Nanobody design against a dinitrogenase iron-molybdenum cofactor biosynthesis domain-containing protein

Target sequence: MKVCIPIEGTMVSQHFGHTPEFLIVTIEDGKAVSRKVEKSPGHEPGLLPKLMASWGVTHVITGGLGRRALDMFEERNIRVISGVSGTADEALESFLGGKLVAGENMCDH

Starting nanobody, numbered sequentially along the chain: QVQLQESGGGLVQAGGSLRLSCAVSGSVGNIVEIGWYRQAPGKQREFVASIYGGGITTYRDSVKGRFTISRDNAKNTVYLQMNSLKPEDTAVYYCNAHLGVAGVPGPPNQYWGQGTQVTVSS

The predicted pose of the binder on its target:
């Protein structure tokens, strides 16, 4: 299992397509076994979902994302948990502990 | 070794409801995700819903608000409640389980049921 969390500093980004960085976490046996921060290459249409797929991402935890990105993730069976706020560490711990609160997609464009 | 058995499929009118069950048996200790996928004839298998060890759920957007995944740990069973069914929901529905160990030779880290047919008539 590999989780992608768009981040702005330590916080979960509310805008997947415009985030400066991604936290990439590999999970084995229900535990985070590696963490890496990747810089976003930009927001060209279709770029980020293909990149996440090439990295083997299976799940995205975000505050929000555009309809096009959502469609591309679903096409690849990448699970999306949207409407998440707070720090990336809080979101990750809540996901692993099963207390992550999903909500409305926060992307407004 | 994990075994998954789906049940509860059938024929239903549009706007109707069905509840699918996935009975889980075998060596279940390392299951981290149980989900539902569906495949219509001539189409790619697509994700529908999943539930994680801590009870978090996620859904394909087109079923959100209509479908609810849940589990009964006492029965080792996962359910998919499907409300407000549409003809486009017609498919074979598969239960799927992911174990937390990936990329290791030996036992599979993912298991599938045999599927249950859901047919929604207009």
């Amino acid at each position: 299992m590999k989780v992608c969390i768009p981040i702005e500093g330590t916080m979960v980004s509310q805008h997947f397509g415009h985030t400066p960085e991604f936290l990439i976490v590999t999970i084995e046996d229900g535990k985070a076994v590696s963490r890496k921060v990747e810089k976003s290459p930009g927001h060209e249409p279709g770029l980020l979902p293909k990149l996440m797929a090439s990295w083997g991402v299976t799940h995205v935890i975000t505050g929000g994302l555009g309809r096009r990105a959502l469609d591309m993730f679903e096409e690849r069976n990448i699970r999306v948990i949207s409407g998440v706020s707070g720090t990336a560490d809080e979101a990750l711990e809540s996901f692993l502990g099963g207390k992550l609160v999903a909500g409305e997609n926060m992307c407004d464009h | 070794q994990v075994q998954l058995q789906e049940s509860g499929g059938g024929l239903v009118q549009a706007g109707g409801s069905l509840r699918l069950s996935c009975a889980v048996s075998g060596s279940v200790g390392n299951i981290v995700e149980i989900g539902w996928y569906r495949q219509a004839p001539g189409k790619q298998r697509e994700f529908v819903a999943s539930i994680y060890g801590g009870g978090i759920t996620t859904y394909r957007d087109s079923v959100k608000g209509r479908f609810t995944i849940s589990r009964d740990n006492a029965k080792n069973t996962v359910y998919l409640q499907m409300n407000s069914l549409k003809p486009e929901d017609t498919a074979v529905y598969y239960c799927n389980a992911h174990l937390g160990v990936a990329g290791v030779p030996g036992p599979p880290n993912q298991y599938w049921g045999q599927g249950t047919q859901v047919t929604v008539s207009s």

All structures and binding outcomes here are computed, and none has been tested by experiment.

1. G55F, I56V and T58N, all in CDR2, are predicted to weaken binding relative to the parent, the best design so far. In the parent, G55 grazes target G98, I56 rests on target G98, K99 and L100, and T58 lies against target R79 while hydrogen bonding to the V80 backbone. The variant has no reliable pose, and no single replacement can be blamed.

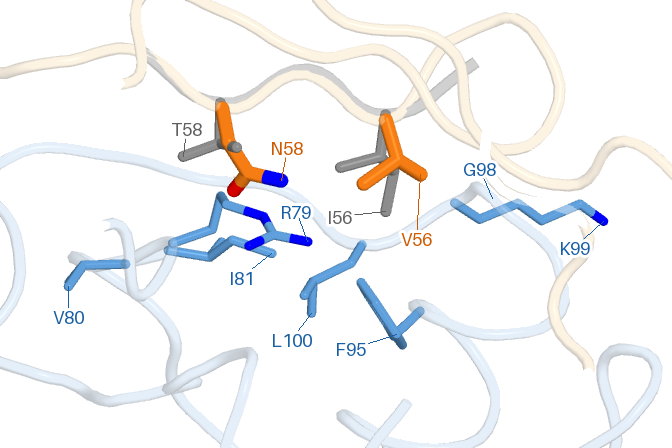
I56V and T58N overlaid on the parent's pose near target R79, V80 and L100, with old side chains gray, new ones orange and target residues blue. Dashes in these pictures mark polar contacts in a single prediction; some don't hold up in repeat predictions, and the text doesn't count them.

2. With T58Y in CDR2 and G100Y and V101H in CDR3, predicted binding is reduced. Besides the T58 contacts, the parent has a backbone hydrogen bond from G100 to target D29, which binder V101 also brushes. Three larger side chains may crowd these spots, but the model cannot place the variant with confidence.

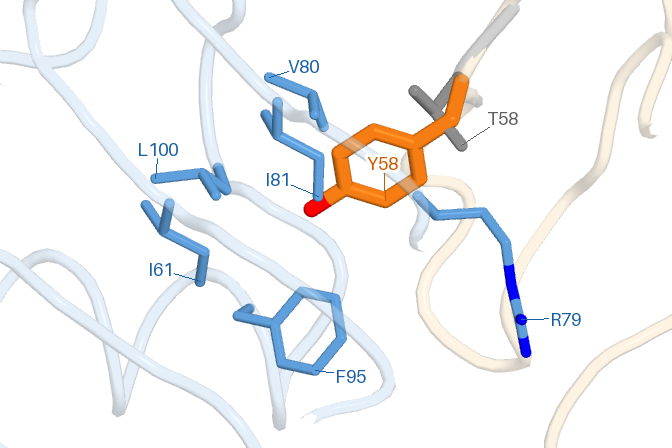
T58Y on the parent's pose, with target R79, V80 and I81.

3. Y52F in CDR2 is expected to hurt. Y52 packs against target H59 and F95 and hydrogen bonds to H59. Phenylalanine lacks only the hydroxyl, which suggests that this group is useful here, though no dependable pose shows what the ring does without it.

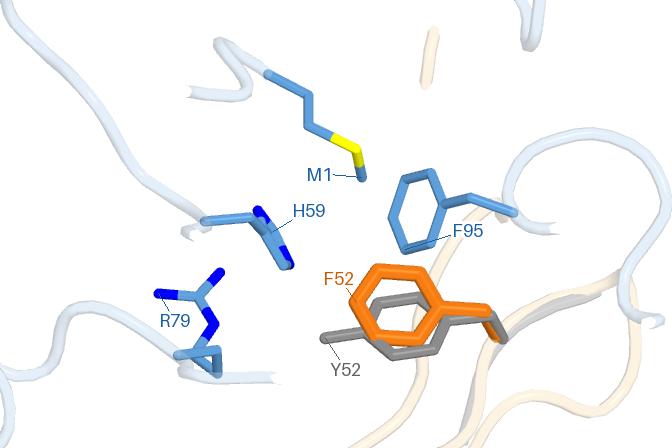
Y52F on the parent's pose, beside target H59 and F95.

4. The CDR3 replacement P107G is predicted to bind more weakly. P107 has no lasting contact with the target, and the variant's placement is uncertain, so contacts do not explain the result.

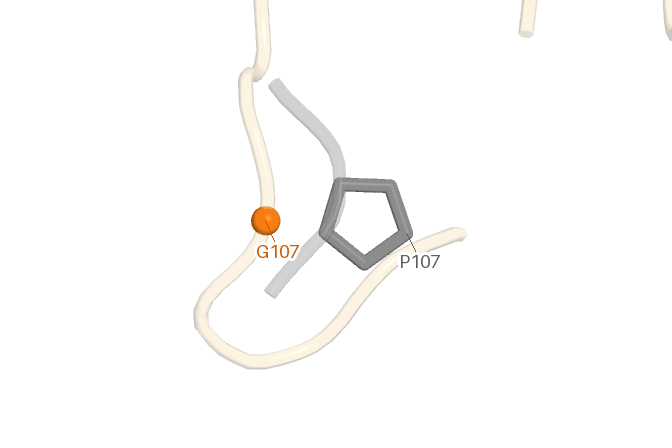
P107G on the parent's pose, with no target residue near enough to draw.

5. G55Y reduces predicted binding. This CDR2 glycine only skims target G98, and the variant finds no convincing pose. Both aromatic residues tried here appear in weaker predictions, so the loop may need glycine's small size or backbone freedom.

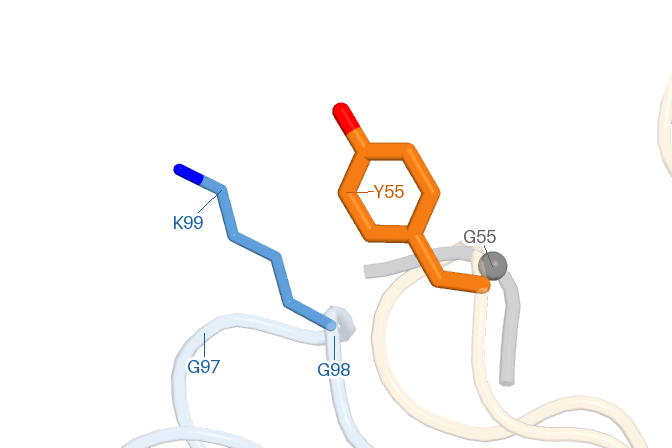
G55Y on the parent's pose, near target G97, G98 and K99.

6. V32P in CDR1 is predicted to weaken binding. V32 has only marginal contact with target M1. Proline removes a backbone NH and could distort the loop, but the variant's pose is too uncertain to tell.

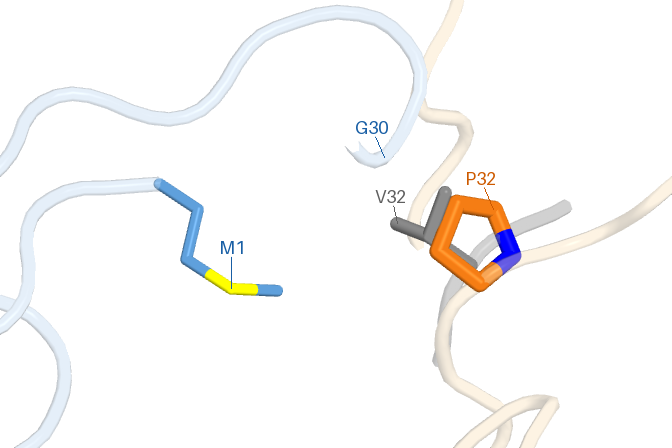
V32P on the parent's pose, with target M1 and G30.

7. G54A in CDR2 is expected to hurt. G54 lightly meets target G97 and G98, and the variant cannot be placed reliably. Even a methyl group may be too much for this loop's shape or its approach to the target.

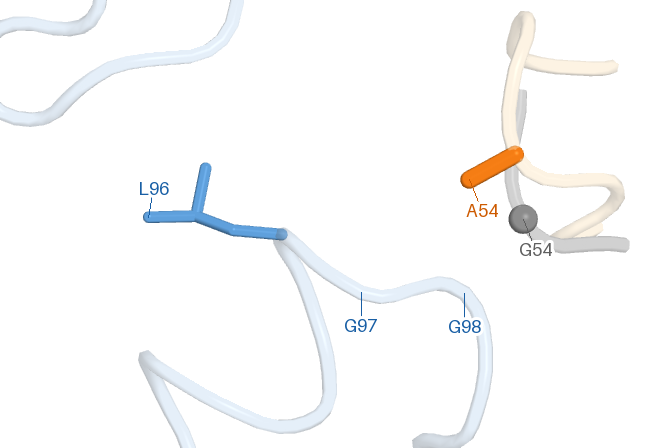
G54A beside target L96, G97 and G98.

8. For E33I, G54Y and G100H, one in each CDR, predicted binding is reduced. Isoleucine cannot keep the salt bridge from E33 to target R79, and the glycines near target G98 and D29 both gain rings. Any of these could contribute, and no trustworthy pose emerges.

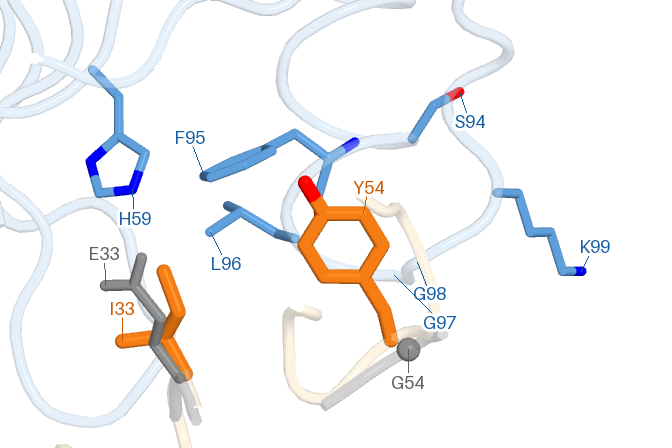
G54Y and E33I on the parent's pose, near target H59, F95 and G98.

9. E33G, I56K and G100H together are predicted to weaken binding. The acidic partner of target R79 is again removed, and a positive charge replaces the isoleucine lying on target K99 and L100. Both look chemically unfavorable, but their effects cannot be separated from G100H, and the new contacts are unresolved.

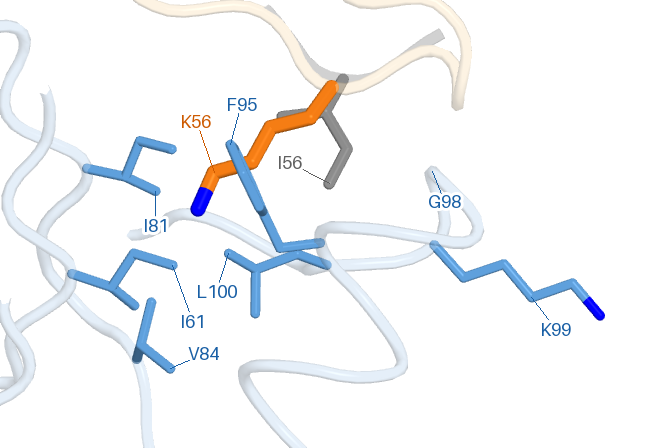
I56K on the parent's pose, with target F95, K99 and L100.

10. H98F in CDR3 is predicted to strengthen binding and becomes the parent. The histidine hardly reaches target R79, whereas phenylalanine packs against target M1 and H59, plausibly because a larger, less polar ring suits that surface. The pose shifts too: in CDR1, N30 gains target G97 and V32 gains target F95 and L96. Binder Y37 loses its packing on target N77, I56 leaves target G98, and Y52 gives up its hydrogen bond to H59, so that bond is dispensable in this pose.

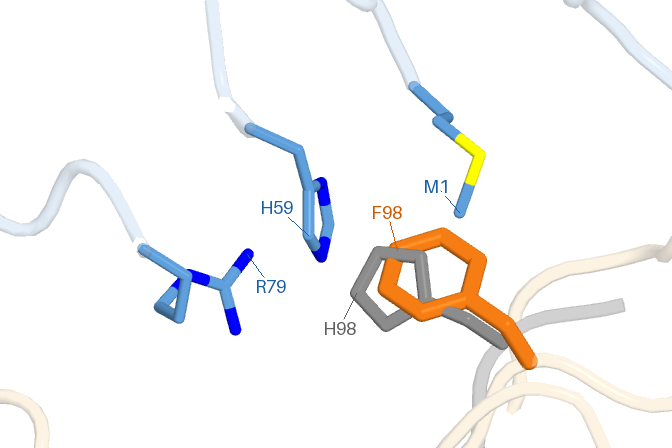
H98F with target M1, H59 and R79, the old binder overlaid on the new pose.

11. With F98Y, predicted binding is improved, and tyrosine is carried forward. The ring lies against target M1 and H59 as before. The added hydroxyl may suit a partly exposed site, but no new contact accounts for the gain.

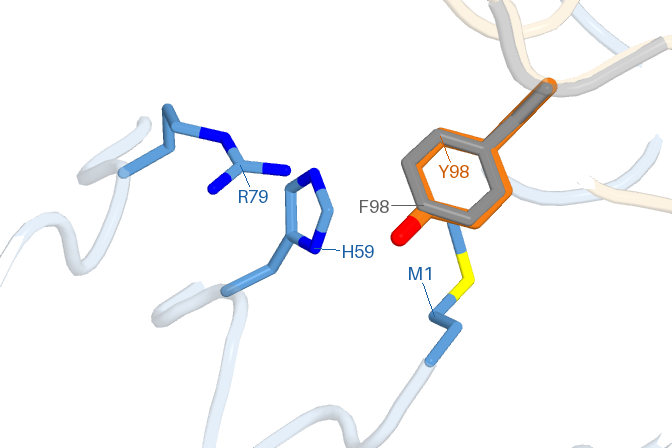
F98Y beside target M1, H59 and R79.

12. P108V in CDR3 is expected to hurt. Proline packs on target L96, whereas valine, in a different pose, lies against target R35 and forms a backbone hydrogen bond with it. Valine's free NH permits bonding that proline cannot offer, but this alternative arrangement is less favored.

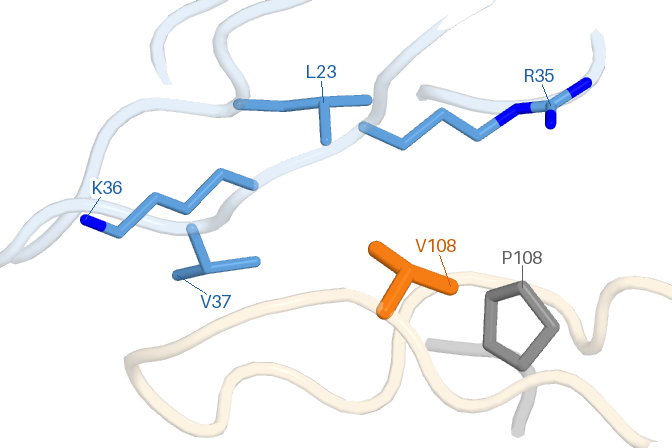
P108V near target R35, K36 and V37, the old binder overlaid on the new pose.

13. Y98H, A102L and Q110E in CDR3 are predicted to bind far more weakly. The pose changes, and binder residue 98 trades target M1 and H59 for R35. Binder L102 reaches target T10 where alanine had no steady contact, while position 110 stays unengaged. Losing the tyrosine is a plausible cause given variants 10 and 11, but it is not isolated here.

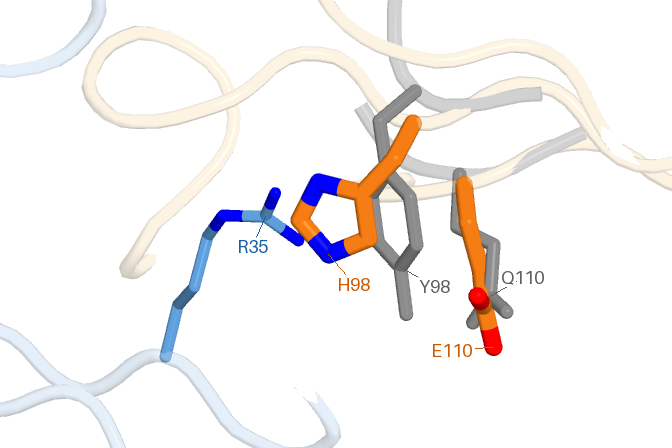
Y98H and Q110E with target R35, the old binder overlaid on the new pose.

14. Y52H sharply reduces predicted binding. Tyrosine now packs on target I81 and F95, and the smaller, more polar histidine keeps only F95. Binder I56 picks up I81, but the salt bridge from E33 to target R79 and the packing of D61 on target E74 are lost. These losses seem to outweigh the relief of binder K64 no longer sitting near the like charge of target R67.

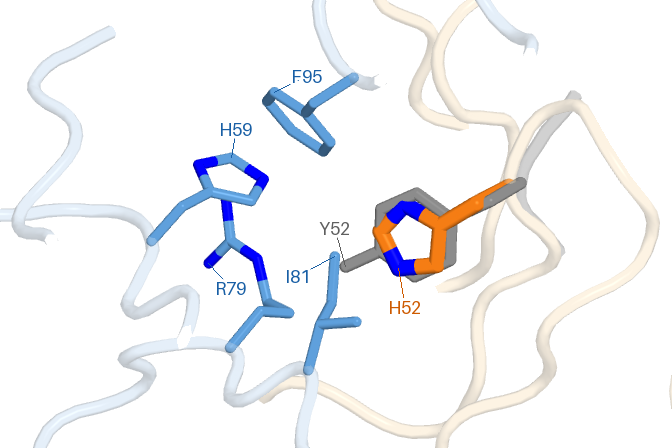
Y52H among target H59, R79, I81 and F95.

15. G106A in CDR3 is expected to hurt badly. G106 makes only slight contact with target G30, and the variant has no credible pose. The loop may need a conformation that glycine adopts more easily than alanine.

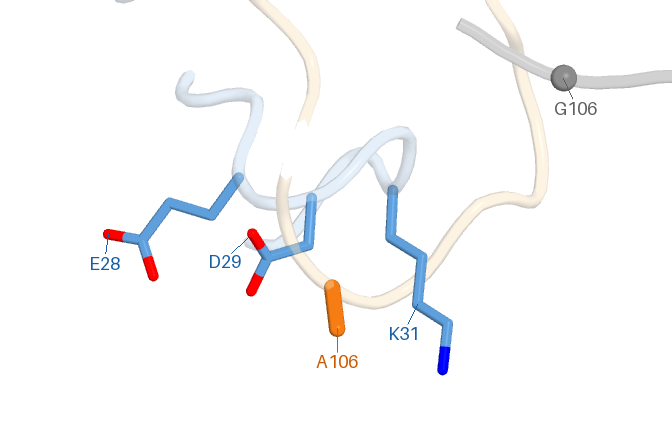
G106A on the parent's pose, near target E28, D29 and K31.

16. With I34V in CDR1, predicted binding is essentially unchanged, and the parent keeps isoleucine. Neither residue contacts the target consistently, which fits the tolerance of a small, conservative replacement.

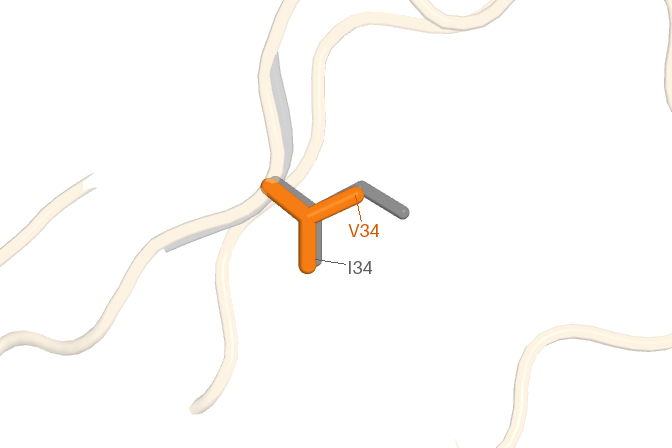
I34V, with no target residue close enough to show.

17. Y52W is predicted to weaken binding. Tryptophan retains target I81 and F95 and adds H59 and R79, while binder Y37 regains target N77. The extra contacts do not explain the loss. Since phenylalanine and histidine also fall short, the site may prefer tyrosine's particular combination of size and polarity.

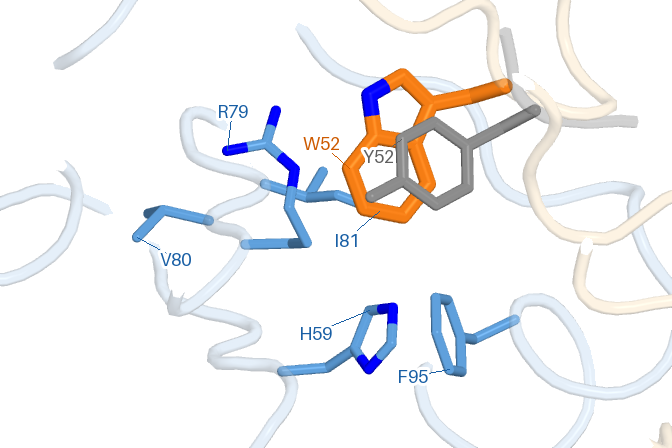
Y52W among target H59, R79, I81 and F95.

18. I31F in CDR1, with P107G and P108V in CDR3, is predicted to bind more tightly and becomes the parent. Binder residue 31 only grazes target G98 before and after. P107 packs on target I27, G30, K31 and A32, while glycine merely brushes G30 and K31, and binder residue 108 moves from target L96 to M1. Binder N30 gains a hydrogen bond to the target L96 backbone, and Y37 packs on target N77 again. Removing both prolines may let CDR3 settle differently, but each removal alone was unfavorable in an earlier parent and I31F is untested alone, so the credit belongs to the set.

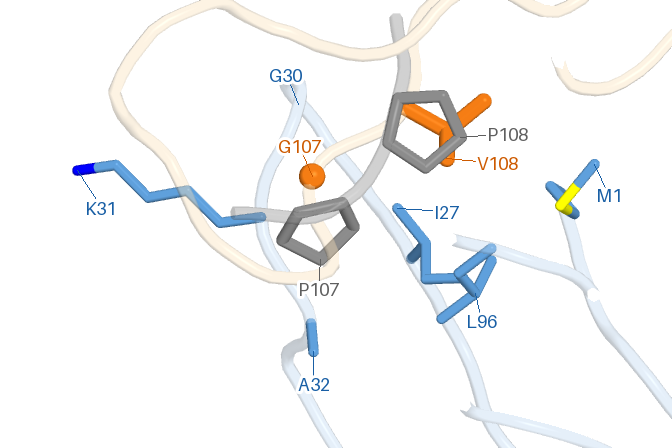
P108V and P107G with target M1, G30, K31 and L96.

19. V101N in CDR3 greatly reduces predicted binding. The valine only just meets target G30, and the variant cannot be positioned with confidence. So light a contact does not explain the drop, which may instead reflect a role in shaping the loop.

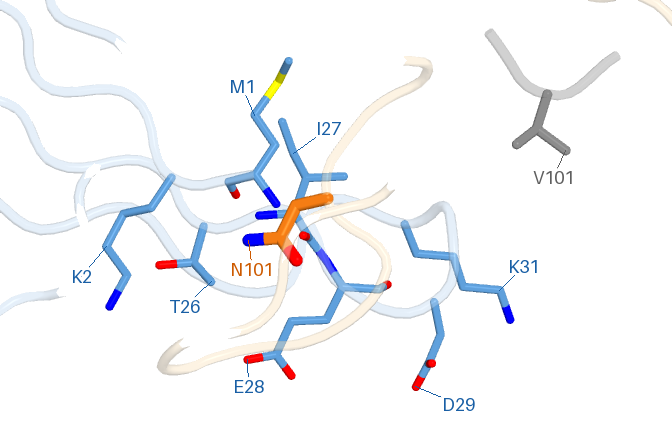
V101N on the parent's pose, near target I27, E28 and D29.

The best design overall is variant 18, which differs from the start by I31F, H98Y, P107G and P108V. It is predicted to bind far more tightly than the starting nanobody, with moderate confidence in the modelled interface.

Final sequence: QVQLQESGGGLVQAGGSLRLSCAVSGSVGNFVEIGWYRQAPGKQREFVASIYGGGITTYRDSVKGRFTISRDNAKNTVYLQMNSLKPEDTAVYYCNAYLGVAGVPGGVNQYWGQGTQVTVSS

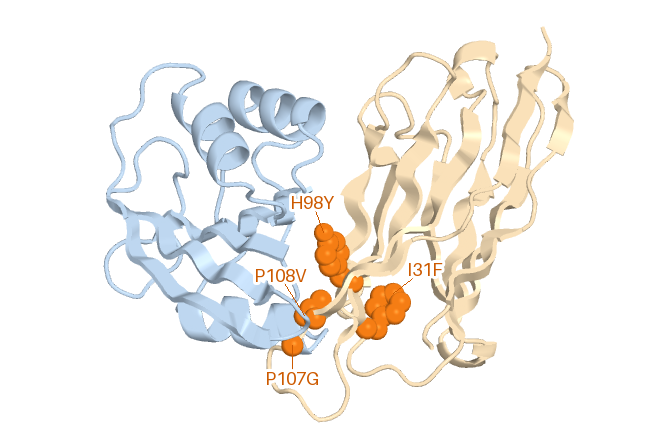
The final complex, with the target pale blue, the binder pale orange and side chains that differ from the start as orange spheres.

For this target, the predictions favor a six-membered aromatic ring at binder 98, preferably tyrosine, against target M1 and H59, and tyrosine at binder 52 against target I81 and F95. Nonpolar binder residues extend this packing: V32 on target F95 and L96, I56 on target L100, V101 and A102, and V108 on target M1. An acid at binder 33 pairs with target R79 and hydrogen bonds to H59, although it is never replaced alone. Binder N30, G54 and N109 hydrogen bond to the target backbone at L96, G98 and G30, respectively.

The framework also contributes, though its preferences are untested. Binder Y37, R45 and F47 engage the target around N77 and R79, and R60 packs on target E74. Binder D61 forms a salt bridge with target R67 but sits close to the acidic D71 and E74.

The predictions argue against enlarging binder G54, G55 or G106, putting proline at 32 or asparagine at 101, and exchanging Y52 for another aromatic residue. They support G107 and V108 only as a set with F31.